# Antibody variants against a PadR family transcriptional regulator

The antibody Fv covered a largely helical surface of a PadR family transcriptional regulator, where arginines and lysines lay among hydrophobic patches, and extended onto the neighboring strands. All structures and binding effects here were computed rather than measured, and may be mistaken.

Target: MWERKFFLGFIRIHLLYHADKGEIYGVEMMEELRRHGYAISPGTLYPILHSLERDGYLVSNSKNVHGKVRRYYRITRRGEQILKEARKKIRELIDEVME

Starting design: VH: EVQLVESGGGLVQPGGSLRLSCAASGFTFEDFAMNWVRQAPGKGLEWVGEIATILLIGTTHYAESVKGRFTISRDDSKNSLYLQMNSLKTEDTAVYYCARLVASKIEGESDDLNMDPWGQGTTVTVSS VL: DIVMTQTPLSLSVTPGQPASISCKSSQSLLFADGRTFLNWVLQKPGQSPQRLIYEASKRDSGVPDRFSGSGSGTDFTLKISRVEAEDVGVYYCMQFDELITFGQGTKLEIK

The two are predicted to dock like this:
Amino acid sequence: MWERKFFLGFIRIHLLYHADKGEIYGVEMMEELRRHGYAISPGTLYPILHSLERDGYLVSNSKNVHGKVRRYYRITRRGEQILKEARKKIRELIDEVME
Amino acid sequence: EVQLVESGGGLVQPGGSLRLSCAASGFTFEDFAMNWVRQAPGKGLEWVGEIATILLIGTTHYAESVKGRFTISRDDSKNSLYLQMNSLKTEDTAVYYCARLVASKIEGESDDLNMDPWGQGTTVTVSS
Amino acid sequence: DIVMTQTPLSLSVTPGQPASISCKSSQSLLFADGRTFLNWVLQKPGQSPQRLIYEASKRDSGVPDRFSGSGSGTDFTLKISRVEAEDVGVYYCMQFDELITFGQGTKLEIK
């Protein structure tokens, strides 16, 4: 139970981090998370993306990529602020428990 | 259906303390940032503060007028939002609303997740 | 904090006539993709606030088309093309760019 909440928190921080580097979409993020050992379904990922957009941390746009319409996400100014605070807290935790 | 219900308002003397509660239902409360907004008698809306989901570390932010005196917390196991008010002043007299404030409307999501639900409010009166 | 300034603070309108409310922000609300997270909400007498307009110009579900929002950067306008009795209440602009702040509100009355 606590492991799932920890996992869901990491996913949110990962999504914001990658959206800060460039536009992202769900399939790309599932592949990225899989490379880090996280198996995530569309039924888990897309509600998270929608909640982040609803809270104003992400925005989405549609693009035509090779004849397919795909939805991409970008980080907002609010999202950058939350990511900055989250990274600060993670760094503090690492300094205390890993040292 | 999405519901937010505030409670805990009342009459309190300047310098006193009061704790407000907000019970949420009809949505996955832990996934969303939550807000407190107040309205003094005959005045406009004033944002009080926000708390992010615990899954984003539960970061809080406050309006300057309440910083250092008010504390927002949440208990996701009870679907509840709290406002601890300390060192109350007469200018804190207001109706206090809890709200899930959304920046935009998300195409493909249900209407109740794309709305800004507000509670009915609870009244705090700070008077000697 | 971003200060939101509304004008006028009060207006009385004959039914069927237009109304216009201005909202100015102390700094640009323009986001990198051209969108602006500026919403308009209405608080009807005795009710909780409800959102009318999101992203400066987009009407929420169920909002009549007589309501329209416009503007960008720092200057925003809410227009009601033909005011009806049910439109009475206090209108607020609010921003989501840096924290959350409301304008002072504009009270709309029927004369």

Numbering is sequential along each chain. Antibody residues carry VH or VL, and all others belong to the target.

## Round 1: VH V102N + VH I106G + VL D33E

In CDR-H3, VH V102 rested against R54 and VH I106 against H50, E53 and R54, while VL D33 in CDR-L1 grazed V59, N61 and R74. Together the substitutions were predicted to diminish binding sharply, leaving the start as the running best. No reliable pose emerged. Lost hydrophobic cover around R54 may have mattered, but no substitution could be blamed individually.

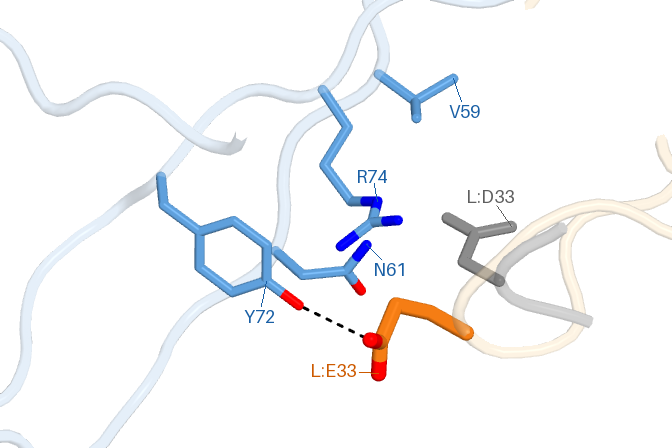
VL D33E (old side chain gray, new orange) beside target V59, N61, Y72 and R74 (blue). These views use one predicted model apiece and draw its polar contacts as dashes; the text goes by what most predictions agree on, which may be fewer bonds.

## Round 2: VL D33Y

Tyrosine replaced the aspartate that skimmed V59, N61 and R74. This was predicted to boost binding, and the variant became the running best. VL Y33 hydrogen-bonded to E23 and lay across V59, S60, N61, K63, Y72, Y73 and R74. Its ring probably covered strand surface that the short carboxylate could hardly reach.

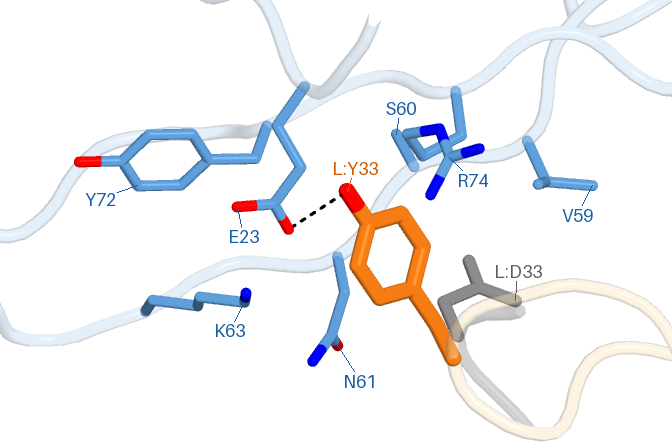
VL D33Y with target E23, V59, S60, N61, K63, Y72 and R74, the old antibody superimposed on the new pose.

## Round 3: VH L55F

VH L55 in CDR-H2 lay against K5, G9 and R12 on the first helix. Phenylalanine left predicted binding about level and was not kept. The ring also reached L8, apparently to little benefit.

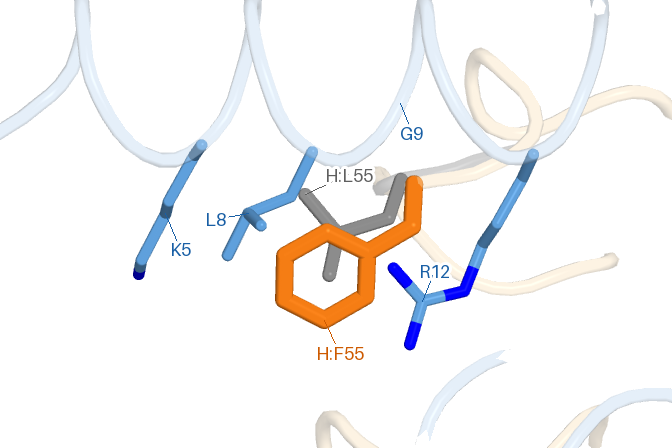
VH L55F beside target K5, L8, G9 and R12.

## Round 4: VL F96D

VL F96 in CDR-L3 only brushed R78. Aspartate was predicted to diminish binding and was set aside. It too merely brushed R78, forming no salt bridge. VH S104 lost a backbone hydrogen bond to R54 gained in round 2, so the cost may have been indirect.

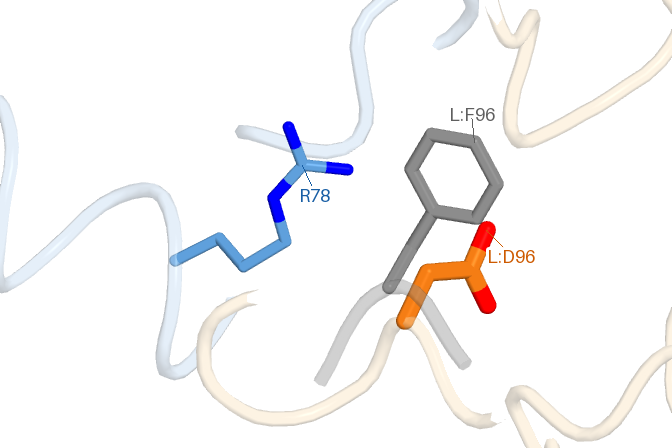
VL F96D beside target R78.

## Round 5: VH F32D + VH E50A + VH I57D

VH F32 in CDR-H1 leaned on R54. In CDR-H2, VH E50 formed a salt bridge with R78, and VH I57 met I13, A86 and K89. Predicted binding fell steeply, and the variant was dropped. It could not be placed with confidence, plausibly because two hydrophobic contacts and a charge pair were removed at once.

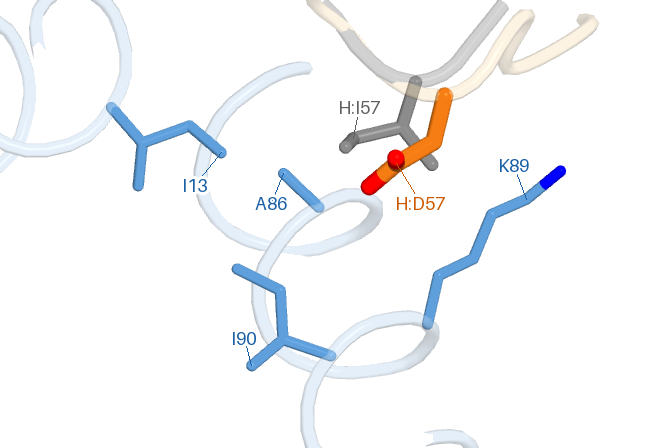
VH I57D overlaid on the earlier pose, with target I13, A86, K89 and I90.

## Round 6: VH D31L

VH D31 in CDR-H1 had paired with R12 at the start but held no steady contact in the running best. Leucine made little difference to predicted binding and was not retained. It only skimmed R12 and D55, suggesting that this side chain mattered little.

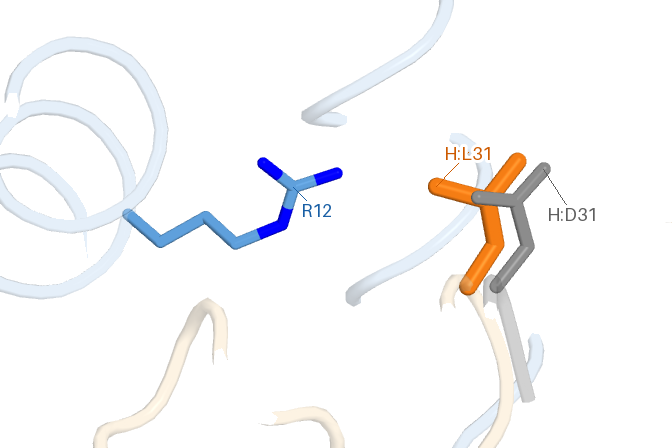
VH D31L near target R12.

## Round 7: VL F96L

Leucine replaced the phenylalanine at the edge of R78. The substitution was predicted to diminish binding greatly, so the running best stood. VL L96 still grazed R78, but VH S104 lost its backbone bond to R54, and VH I106 left H50 and E53. The local contact explained little; a shift in CDR-H3 may have been responsible.

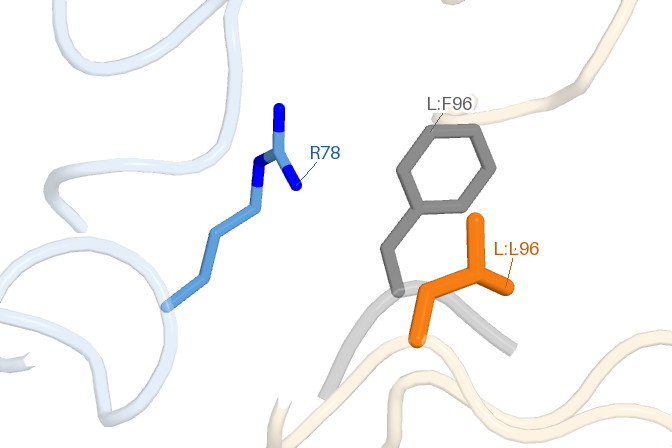
VL F96L beside target R78.

## Round 8: VH L55K + VL F37Y + VL E98N

VH L55 touched K5, G9 and R12, VL F37 in CDR-L1 touched G56 and V59, and VL E98 in CDR-L3 touched R77. A large predicted loss of binding ruled this combination out, and no dependable pose remained. Adding a positive charge and removing a negative one near basic residues could have hurt, as could crowding by the hydroxyl.

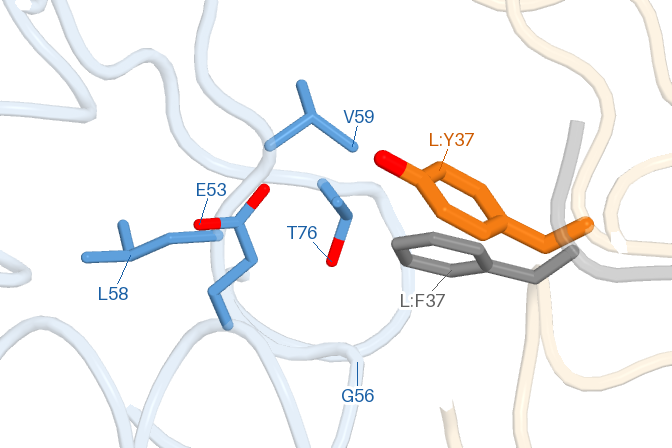
VL F37Y overlaid on the earlier pose, with target E53, G56, L58, V59 and T76.

## Round 9: VH G108S

VH G108 in CDR-H3 had no consistent partner. With serine, predicted binding was essentially unchanged, and glycine stayed. VH S108 just reached H50, probably too peripheral a contact to matter.

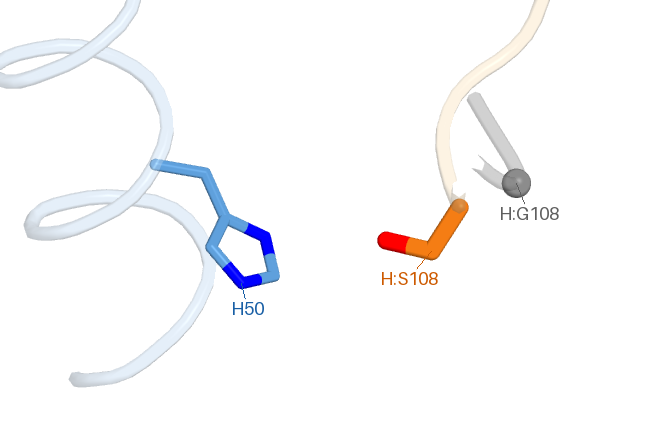
VH G108S near target H50.

## Round 10: VH A33P + VH L55F + VL F96Y

VH A33 in CDR-H1 lightly touched D55 and Y57, VH L55 sat on K5, G9 and R12, and VL F96 grazed R78. The trio was predicted to boost binding and entered the running best. VH P33 settled against D55, VH F55 added L8, and VL Y96 pressed on R78. Since VH L55F alone had been neutral, the gain probably involved one or both of the others.

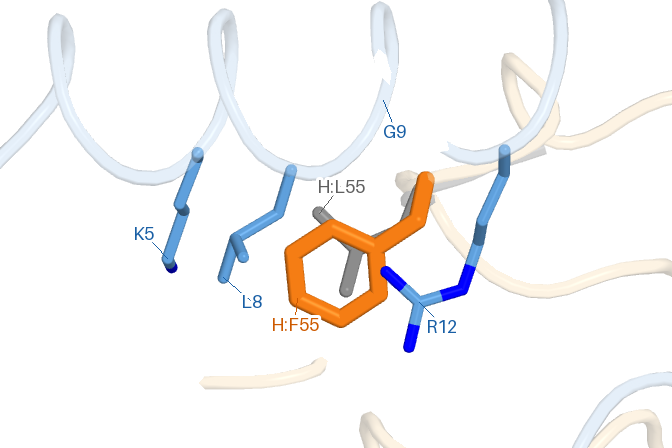
VH L55F with target K5, L8, G9 and R12.

## Round 11: VH F55Q

VH F55 spanned K5, L8, G9 and R12. Predicted binding held steady with glutamine, and phenylalanine remained. VH Q55 contacted only R12 but hydrogen-bonded to it, perhaps offsetting the lost packing.

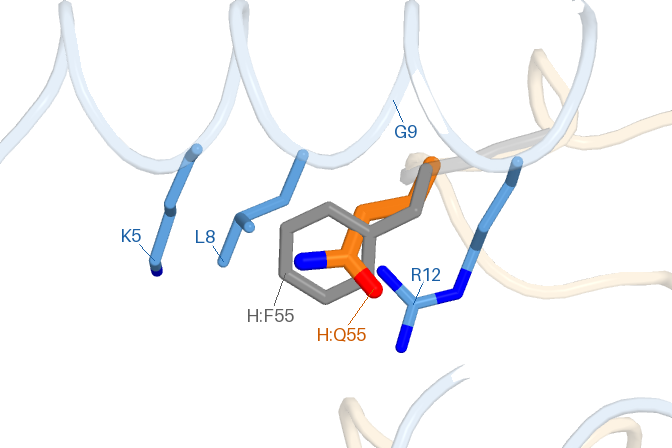
VH F55Q beside target K5, L8, G9 and R12.

## Round 12: VL Y96D

Aspartate replaced the tyrosine lying against R78. It was predicted to boost binding and was carried forward. VL D96 scarcely touched R78, but VH S104 gained a hydrogen bond to the E53 backbone and VL L99 met Q81. Negative charge may have suited this basic patch, yet aspartate had been unfavorable in round 4, so its value apparently depended on the accompanying VH substitutions.

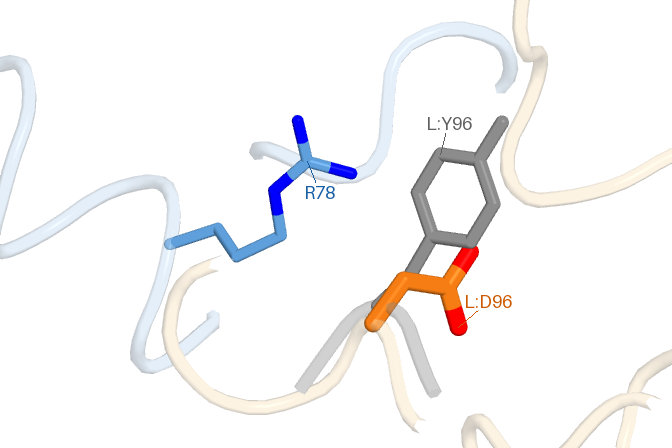
VL Y96D beside target R78.

## Round 13: VH F32W + VH I57Q + VL D97E

VH F32 contacted R54, VH I57 nestled among I13, A86, K89 and I90, and VL D97 in CDR-L3 formed a salt bridge with R77. These substitutions were predicted to diminish binding severely and were discarded. Without a trustworthy pose, the bulkier ring, the amide in a hydrophobic patch and the longer acid all remained possible causes.

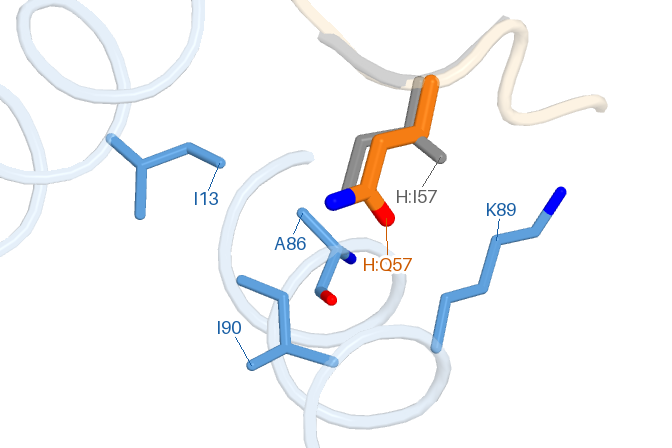
VH I57Q overlaid on the earlier pose, with target I13, A86, K89 and I90.

## Round 14: VH V102L

VH V102 sat against R54. Leucine brought a steep drop in predicted binding, and valine stayed. The complex could not be modelled confidently, perhaps because the space beside R54 could not take a longer, differently branched side chain.

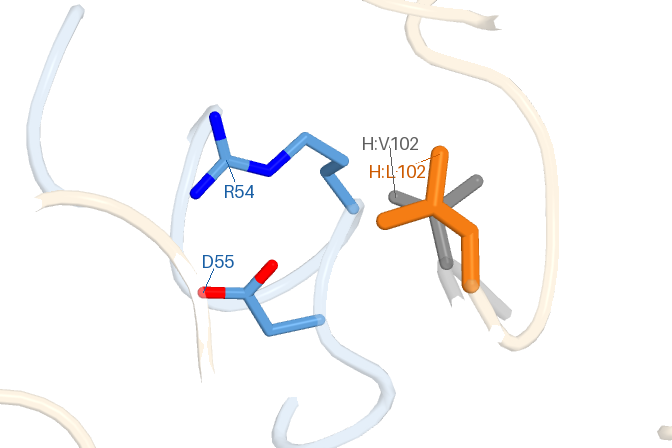
VH V102L overlaid on the earlier pose, with target R54 and D55.

## Round 15: VH I57V

VH I57 bridged two helices through I13, A86, K89 and I90. Valine had no clear effect on predicted binding and was not adopted. It kept A86 and K89, and new hydrogen bonds from the VH V57 and VH G58 backbones to K89 may have compensated for its shorter reach.

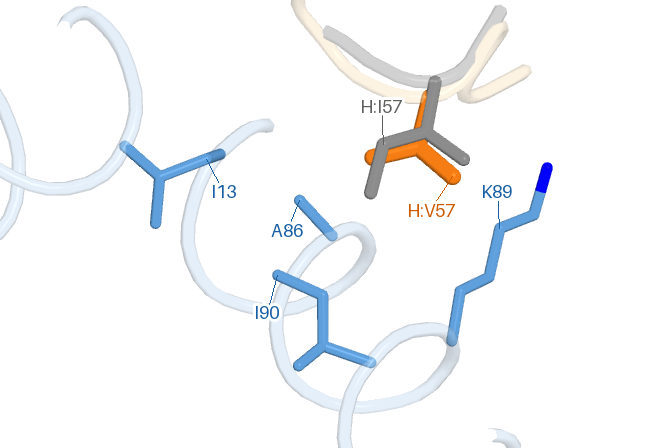
VH I57V beside target I13, A86, K89 and I90.

## Round 16: VH F32Y

Tyrosine added a hydroxyl to the ring resting on R54. Binding was predicted to stay much the same, and the running best stood. VH Y32 preserved that contact, its hydroxyl apparently finding no partner on the target.

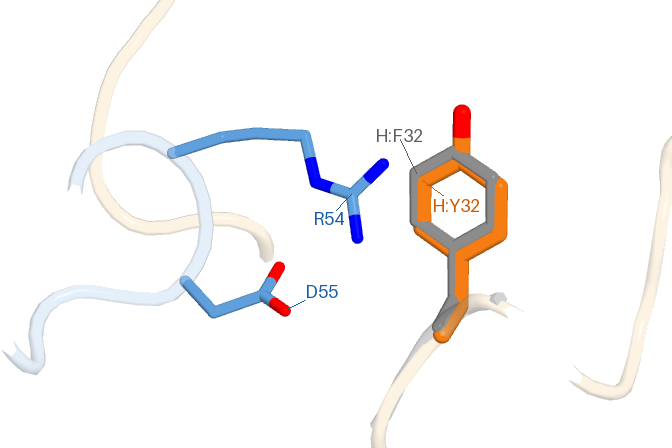
VH F32Y beside target R54 and D55.

## Round 17: VH S104E

VH S104 in CDR-H3 hydrogen-bonded to the backbones of E53 and R54. Glutamate was predicted to diminish binding drastically and was rejected. No convincing pose resulted. Glutamate cannot donate serine's side-chain hydrogen bond, and its bulk and charge probably fitted poorly beside E53.

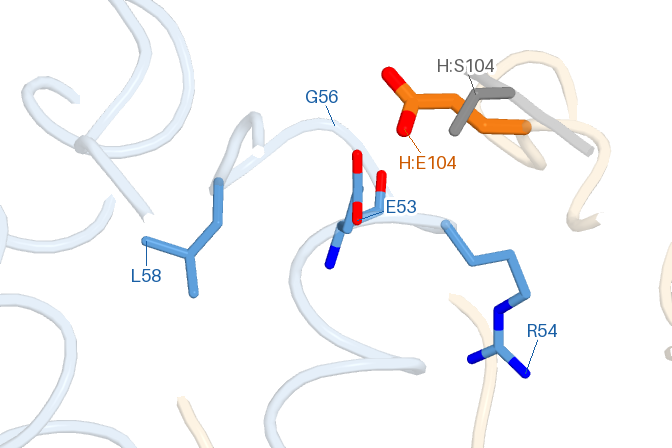
VH S104E overlaid on the earlier pose, with target E53, R54, G56 and L58.

## VH A33P + VH L55F + VL D33Y + VL F96D

The round 12 variant was the overall best, predicted to bind far better than the start.

Final design: VH: EVQLVESGGGLVQPGGSLRLSCAASGFTFEDFPMNWVRQAPGKGLEWVGEIATIFLIGTTHYAESVKGRFTISRDDSKNSLYLQMNSLKTEDTAVYYCARLVASKIEGESDDLNMDPWGQGTTVTVSS VL: DIVMTQTPLSLSVTPGQPASISCKSSQSLLFAYGRTFLNWVLQKPGQSPQRLIYEASKRDSGVPDRFSGSGSGTDFTLKISRVEAEDVGVYYCMQDDELITFGQGTKLEIK

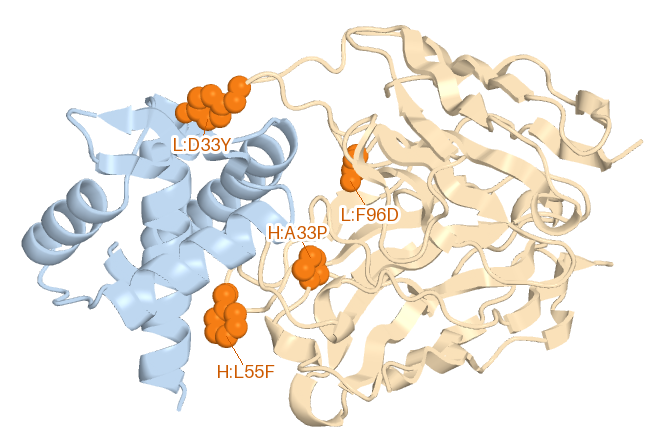
The final complex, with the target pale blue, the antibody pale orange and side chains differing from the start as orange spheres.

The predictions favored a close fit around R54: an aromatic ring at VH 32, valine at VH 102, serine at VH 104 and backbone hydrogen bonds from CDR-H3. Larger residues at VH 102 and VH 104 were costly. On the strands they favored tyrosine at VL 33. The best design also held hydrophobic VH L56 and VH I57 against the helices, and paired acidic VH E30, VH E50 and VL D97 with K5, R78 and R77, respectively.

VH 31, VH 55 and VH 108 tolerated the single substitutions tried, and VH 57 accepted valine. VL 96 depended on context, with leucine disfavored and aspartate favored only alongside VH P33 and VH F55. The predictions argued against combinations that put polar or charged side chains in place of hydrophobic contacts at VH 57 or in CDR-H3.